The target was a type II toxin-antitoxin system HicA family toxin from a Deltaproteobacteria bacterium.

Target sequence: MCVQRASGNQWKEAVRAFEKAGFRILRRKGSHCLLYKEGGALLIIPVHCAELKIGLLKKEIKKAGLTVEQFKKLL

Starting nanobody (VHH), numbered sequentially along the chain: EVQLVESGGGLVQPGGSLRLSCAASGSIDVIIRWAWYRQAPGKGRELVAGIDRFGSIKYADSVKGRFTISRDNAKNTLYLQMNSLRPEDTAVYYCAFWIFSFATLSSSLYWGQGTLVTVSS

Computed backbone of the complex, before any changes:
């Protein structure tokens, strides 16, 4: 589930974007960060890897109730 | 494996009080929601009170002002203080926890076996 990024911060950028959408970090354990929004979905972001696979990210964006375009505006 | 066990049910007169407890045991990673439901004979199961992980508390209109939900995180225990009980509160009360497991990277809703509350003169 990990993909090398040129910047090395792809998962941090994704977590920050989800935080702007109202999600909060519940717990980080090992290679996963758990995000939750009251009344909403539970998101699971892999955080140990140098890269974040686009298919996984799109799945979590959809779970968050966002379009990819909405998510990009939060980056 | 998670197990929830309710206790504190019983027979009480109208206007009386009871305190329900729900103790969780087993491998518990992250509890996201805590709730009490009840089911009266011939009726569906209905939410009585719930707590969200980020602190929001919700009550059914029929119990507001009379029931108080609370939790003890150190003991993984959920409580329901029931005051000013009415015959209409007669039901089997169930606790329910929404729990995430890092072992499976998934969440599930867990239920207790229920505890009977009877309000009758």
């Amino acid at each position: 589930m990990c993909v090398q990024r040129a910047s090395g911060n792809q998962w941090k950028e994704a977590v920050r974007a989800f935080e702007k959408a109202g999600f909060r970090i519940l717990r980080r354990k090992g290679s996963h960060c758990l995000l939750y929004k009251e009344g909403g979905a539970l998101l699971i972001i892999p955080v140990h890897c140098a890269e974040l696979k686009i298919g996984l990210l799109k799945k979590e964006i959809k779970k968050a109730g966002l379009t990819v375009e909405q998510f990009k505006k939060l980056l | 494996e998670v197990q929830l066990v309710e206790s504190g049910g019983g027979l009480v007169q109208p206007g009386g009080s009871l305190r329900l407890s729900c103790a969780a045991s087993g491998s518990i990673d992250v509890i996201i929601r805590w709730a009490w439901y009840r089911q009266a004979p011939g009726k569906g199961r209905e939410l009585v009170a719930g707590i969200d992980r980020f602190g929001s508390i919700k009550y059914a209109d029929s119990v507001k002002g009379r029931f108080t939900i609370s939790r003890d995180n150190a003991k993984n225990t959920l409580y329901l203080q029931m005051n000013s009980l009415r015959p209409e509160d007669t039901a089997v009360y169930y606790c329910a926890f929404w729990i995430f497991s890092f072992a499976t990277l998934s969440s599930s809703l867990y239920w207790g076996q229920g505890t009977l509350v009877t309000v009758s003169s």

All structures and changes in binding described here were computed predictions, not laboratory measurements.

The first candidate carried W98R in the binder's CDR3, and predicted binding was essentially unchanged. The tryptophan had rested against target Y36, whereas the arginine found no stable partner. Elsewhere, the backbone of binder D29 gained a hydrogen bond to target R27, and binder F102 reached target H32. The tryptophan appeared dispensable, but the starting design remained the running best.

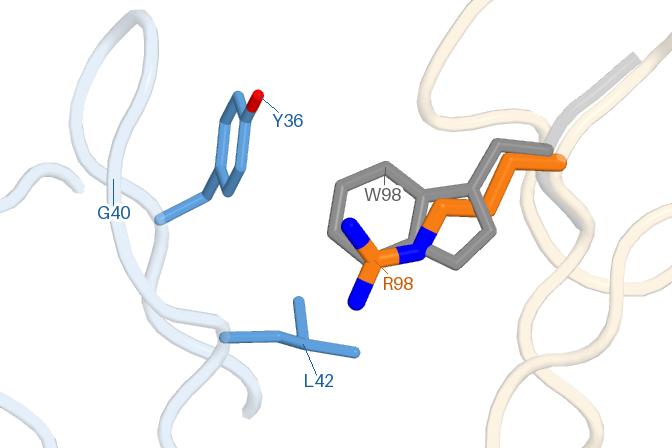
W98R near target Y36, G40 and L42, with the old side chain in gray, the new one in orange and target residues in blue. The close-ups each come from a single predicted structure, whose polar contacts are dashed; the discussion ignores those that don't recur across predictions.

Combining R33E in CDR1 with W98R sharply reduced predicted binding. Binder R33 had formed a hydrogen bond to target Y36, and W98 had packed against the same ring. With both replaced, no reliable complex was predicted. Since W98R alone was tolerated, the charge reversal at position 33, or its pairing with R98, was the likely cause in this sequence background.

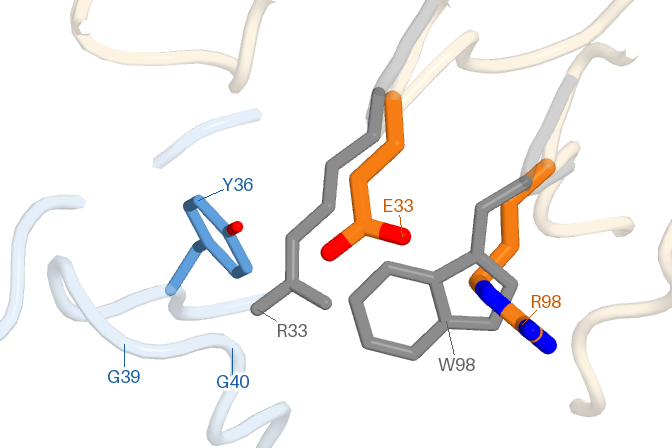
R33E and W98R with target Y36, G39 and G40.

The CDR2 replacement S56Y underperformed the running best in silico by a wide margin. The small serine had sat against E38, in a target loop, and made a hydrogen bond to it. Tyrosine carries its hydroxyl much farther out on a bulky ring, which probably could not reproduce that close fit.

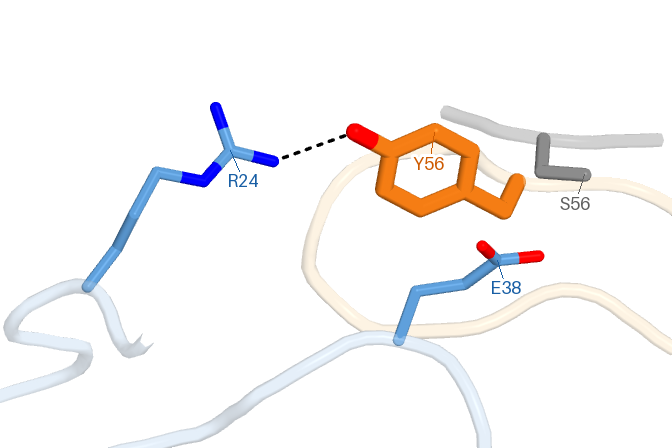
S56Y with target R24 and E38.

With F102V in CDR3, predicted binding fell steeply. The phenylalanine had lain against R27, K29 and L34 on the target's strands. An aromatic ring can cover both a leucine and the hydrocarbon stems of basic residues, and valine was probably too short to span them.

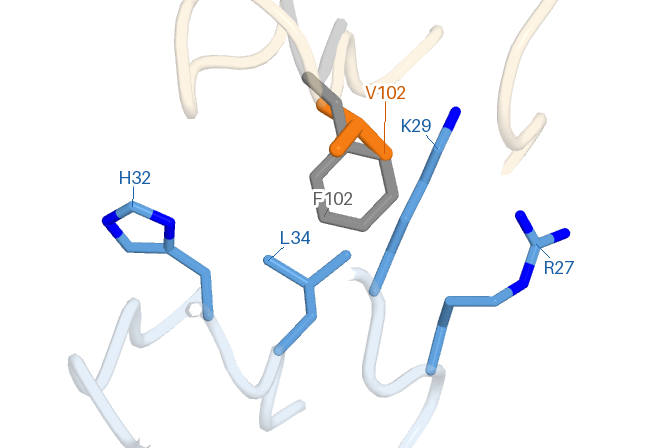
F102V, overlaid on the earlier design's pose, with target R27, K29, H32 and L34.

F54D, in CDR2, also greatly reduced predicted binding. The original ring had packed against target R24, L26 and Y36, and the variant could not be placed with confidence. Although aspartate could in principle pair with R24, it removed a broad nonpolar surface and brought negative charge near target E38. Either change could have contributed.

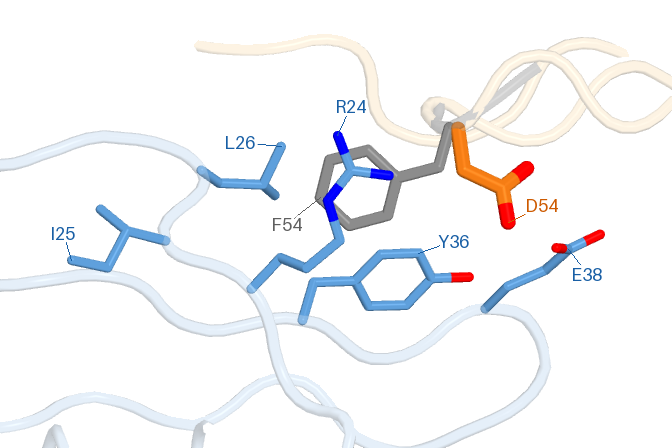
F54D, overlaid on the earlier design's pose, with target R24, L26, Y36 and E38.

The next candidate, I32T in CDR1, strongly underperformed in silico. The binder's isoleucine had been seated against target Y36 and L42. Threonine keeps the branched shape but is smaller and has a hydroxyl, and a polar group was probably a poor match for these largely nonpolar neighbors.

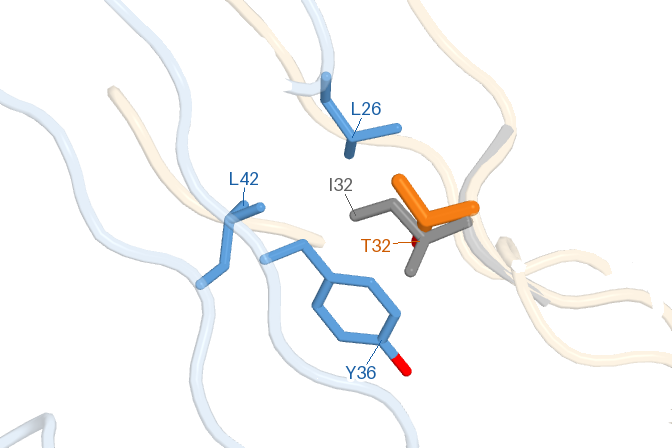
I32T, overlaid on the earlier design's pose, with target L26, Y36 and L42.

V30W in CDR1 and F54W in CDR2 together lowered predicted binding substantially. Binder V30 had contacted target L26 and L34, while F54 covered R24, L26 and Y36. Two tryptophans may have crowded the surface around L26, but no dependable pose emerged, and this candidate could not separate their effects.

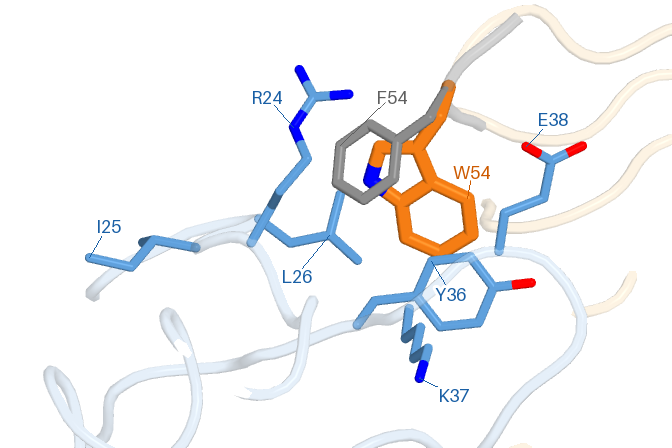
F54W, overlaid on the earlier design's pose, with target R24, L26, Y36 and E38.

Pairing R53Y in CDR2 with W98R improved predicted binding. Binder R53 had packed on target L26 while holding its positive charge close to target R27. Tyrosine kept the packing, removed the like-charge pairing and added a hydrogen bond to the L26 backbone. R98 again had no lasting contact, and binder D52 lost its hydrogen bond to target Y36 and its packing on E38. Because W98R alone had been neutral, R53Y probably supplied the gain. Both replacements were carried forward in the new running best.

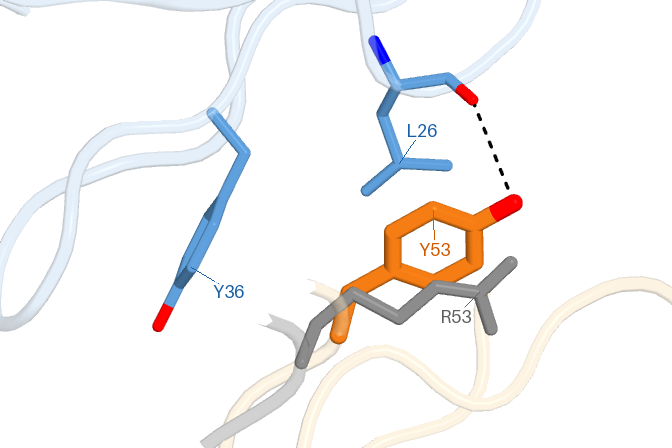
R53Y with target L26 and Y36.

L105I in CDR3 left predicted binding about the same and was not kept. Isoleucine leaned on target H32 as leucine had, suggesting that either nonpolar shape suited the site. The hydrogen bond from binder Y53 to the target L26 backbone disappeared without an evident penalty.

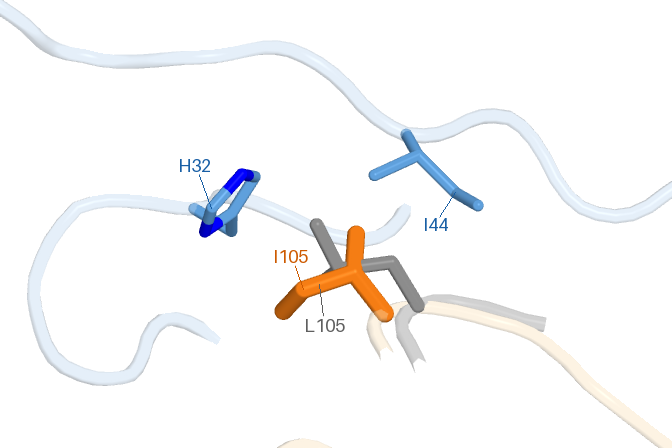
L105I with target H32 and I44.

L105K, at the same position, caused a large drop in predicted binding. The leucine had contacted target H32, but the lysine variant gave no convincing complex. Taken with the tolerance of isoleucine, this suggested a need for a nonpolar side chain, with a positive charge poorly suited to this basic part of the target.

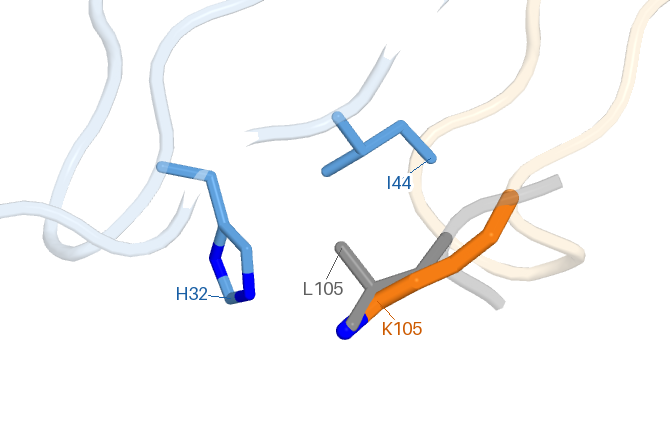
L105K with target H32 and I44.

Predicted binding was effectively unchanged by S107T in CDR3. The serine had made no consistent contact, and the threonine only grazed target L42. Binder D52 regained its hydrogen bond to target Y36, and Y53 also packed on that ring. These additions brought no clear benefit, and the running best was retained.

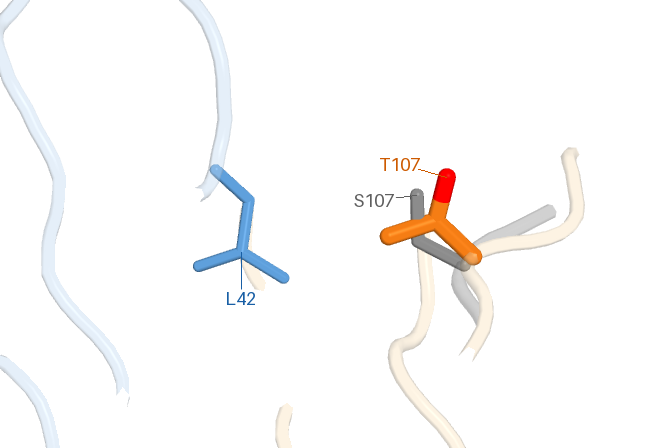
S107T with target L42.

The candidate bearing F54I in CDR2 fell far below the running best in silico. Isoleucine preserved nonpolar character but lacked the flat ring that had spanned target R24, L26 and Y36. Hydrophobicity alone therefore seemed insufficient at this position.

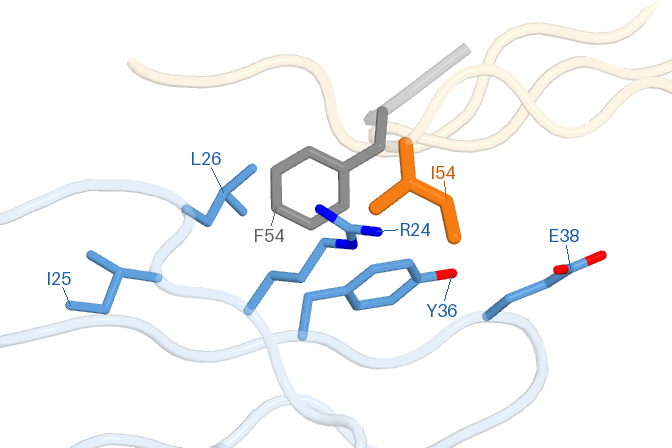
F54I with target R24, L26, Y36 and E38.

A candidate combining I32V in CDR1 with S106R in CDR3 outperformed the running best in silico. Valine touched target L26, Y36 and L42, just as isoleucine had in the running best, and neither serine nor arginine at position 106 engaged the target steadily. The contacts did not explain the gain, and neither replacement was tested alone. Both entered the running best. The tolerance of valine did suggest that the similarly sized threonine had suffered from its polarity.

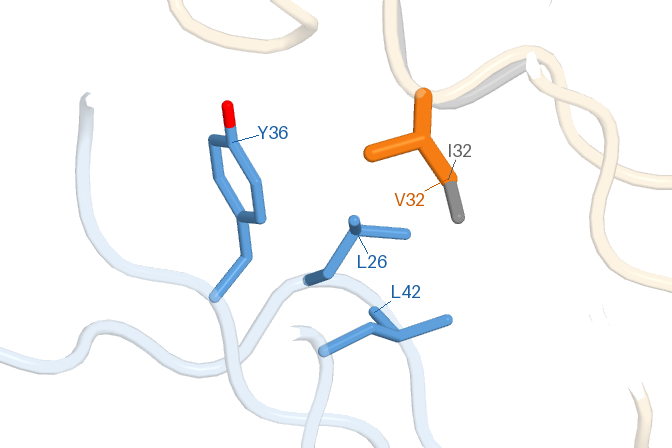
I32V with target L26, Y36 and L42.

F102L and S107N, both in CDR3, reduced predicted binding severely. Binder F102 had covered target R27, K29 and L34, whereas S107 only brushed L42. Loss of the ring was the more plausible cause given the result for F102V, although a contribution from the asparagine could not be excluded.

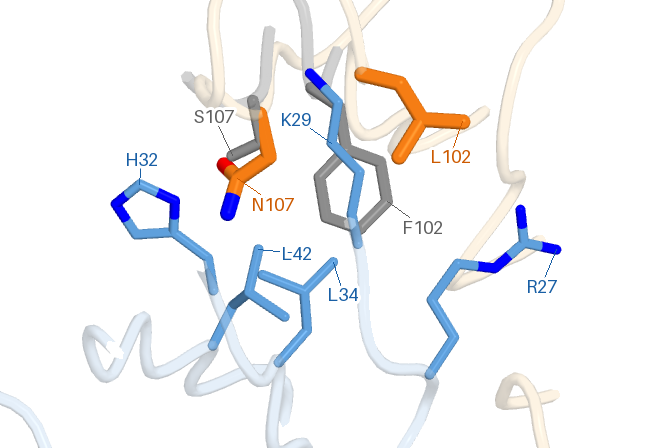
F102L and S107N with target R27, K29, H32, L34 and L42.

F54W was then introduced alone in CDR2, and it underperformed heavily in silico. Tryptophan retained aromatic character, but its larger ring system apparently did not fit where phenylalanine met target R24, L26 and Y36. This replacement could thus have accounted for the earlier loss with V30W, leaving the effect of V30W itself unknown.

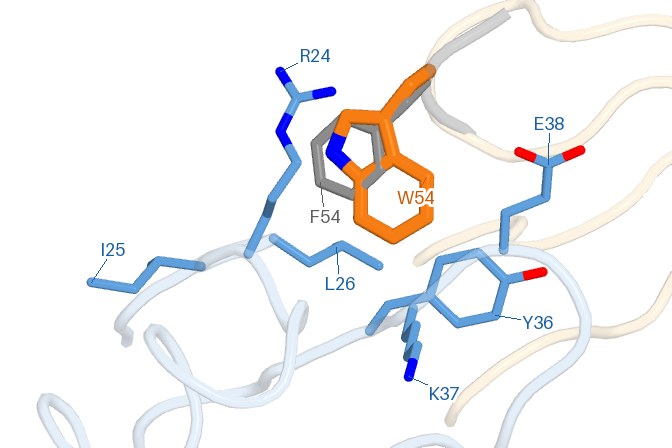
F54W, overlaid on the earlier design's pose, with target R24, L26, Y36 and E38.

Predicted binding was much reduced by the CDR2 pair D52M and F54L. Binder D52 had rested on target Y36, beside the patch occupied by F54, and the variant had no trustworthy pose. The result matched the sensitivity of position 54 to other replacements, but the methionine may also have contributed.

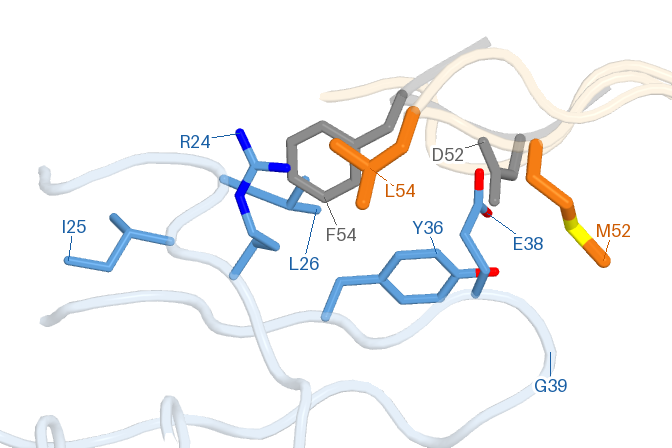
D52M and F54L with target R24, L26, Y36 and E38.

D52M together with F100Y in CDR3 likewise produced a major loss of predicted binding. Binder F100 had packed against target L34, L42 and I44, an aliphatic patch where a tyrosine hydroxyl might lack a partner. However, D52M also altered a residue touching target Y36 and was never tested alone, so neither replacement could be singled out.

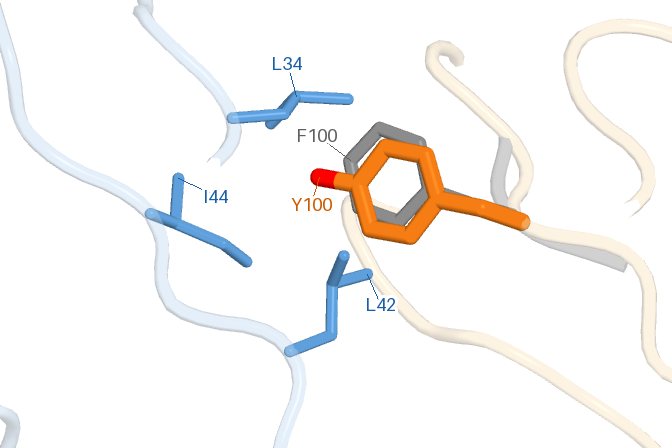
F100Y with target L34, L42 and I44.

V32L in CDR1 reduced predicted binding, though less drastically. Leucine kept the contacts with target Y36 and L42 but lost the one with L26. Binder D29 gained a backbone hydrogen bond to target R27, and D52 recovered its hydrogen bond to Y36 and its packing on E38, without making up the difference. The site seemed to prefer nonpolar side chains that branch close to the backbone, as valine and isoleucine do.

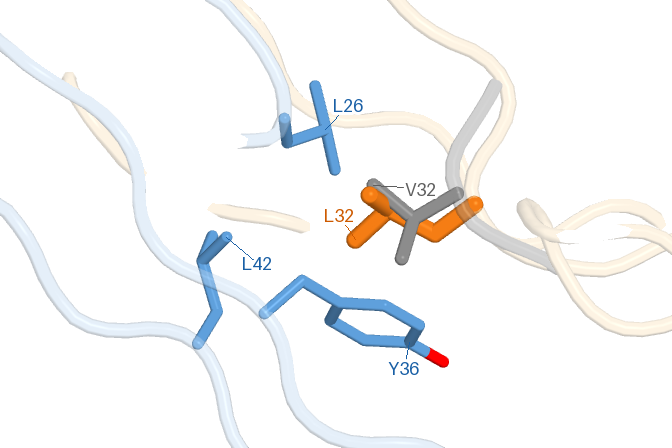
V32L with target L26, Y36 and L42.

R33E in CDR1, applied to the running best, improved predicted binding and was kept. In this background, binder R33 no longer had a stable contact. Glutamate packed against target Y36 and formed a hydrogen bond with it, while binder R98 gained a hydrogen bond to the backbone of target G40. The acid may have helped to orient R98, although this was only an inference. The same E33 and R98 pair had fared very poorly before R53Y, I32V and S106R were present, so its value evidently depended on the surrounding sequence.

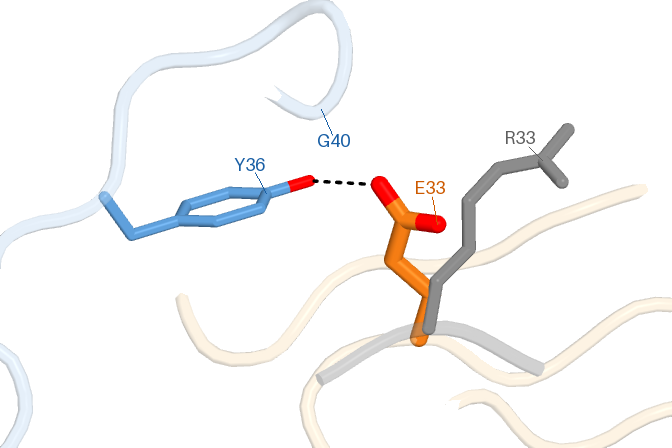
R33E with target Y36 and G40.

This candidate was the best overall. It carried I32V, R33E, R53Y, W98R and S106R and far outperformed the starting design in silico, with a predicted interface of moderate confidence.

Final sequence: EVQLVESGGGLVQPGGSLRLSCAASGSIDVIVEWAWYRQAPGKGRELVAGIDYFGSIKYADSVKGRFTISRDNAKNTLYLQMNSLRPEDTAVYYCAFRIFSFATLRSSLYWGQGTLVTVSS

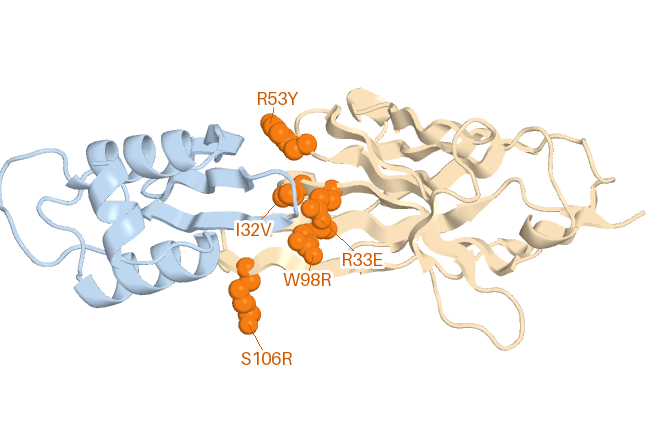
The whole final complex, with the target in pale blue, the binder in pale orange and the side chains that differ from the start as orange spheres.

Overall, the predictions favored a binder that covered the target's exposed strands with closely fitted aromatic and aliphatic side chains. Phenylalanine was preferred at binder position 54, against target R24, L26 and Y36, and at position 102, against R27, K29, H32 and L34. Binder F100 covered target L34 and I44, though its requirements were not isolated. Position 32 suited valine or isoleucine against target L26, Y36 and L42, and position 105 accepted leucine or isoleucine beside target H32. Tyrosine appeared preferable to arginine at position 53, near target L26 and R27.

Polar contacts completed the modelled interface. A small serine at binder position 56 formed a hydrogen bond with target E38, and binder D29 made a salt bridge with target K29. Binder E33 and R98 bonded to target Y36 and the G40 backbone, respectively, a pairing favored only in the later background. The predictions argued against exchanging F54 even for another hydrophobic residue, shrinking F102, putting a bulky ring at position 56, using threonine or leucine at position 32, and placing a positive charge at position 105 or, probably, 53.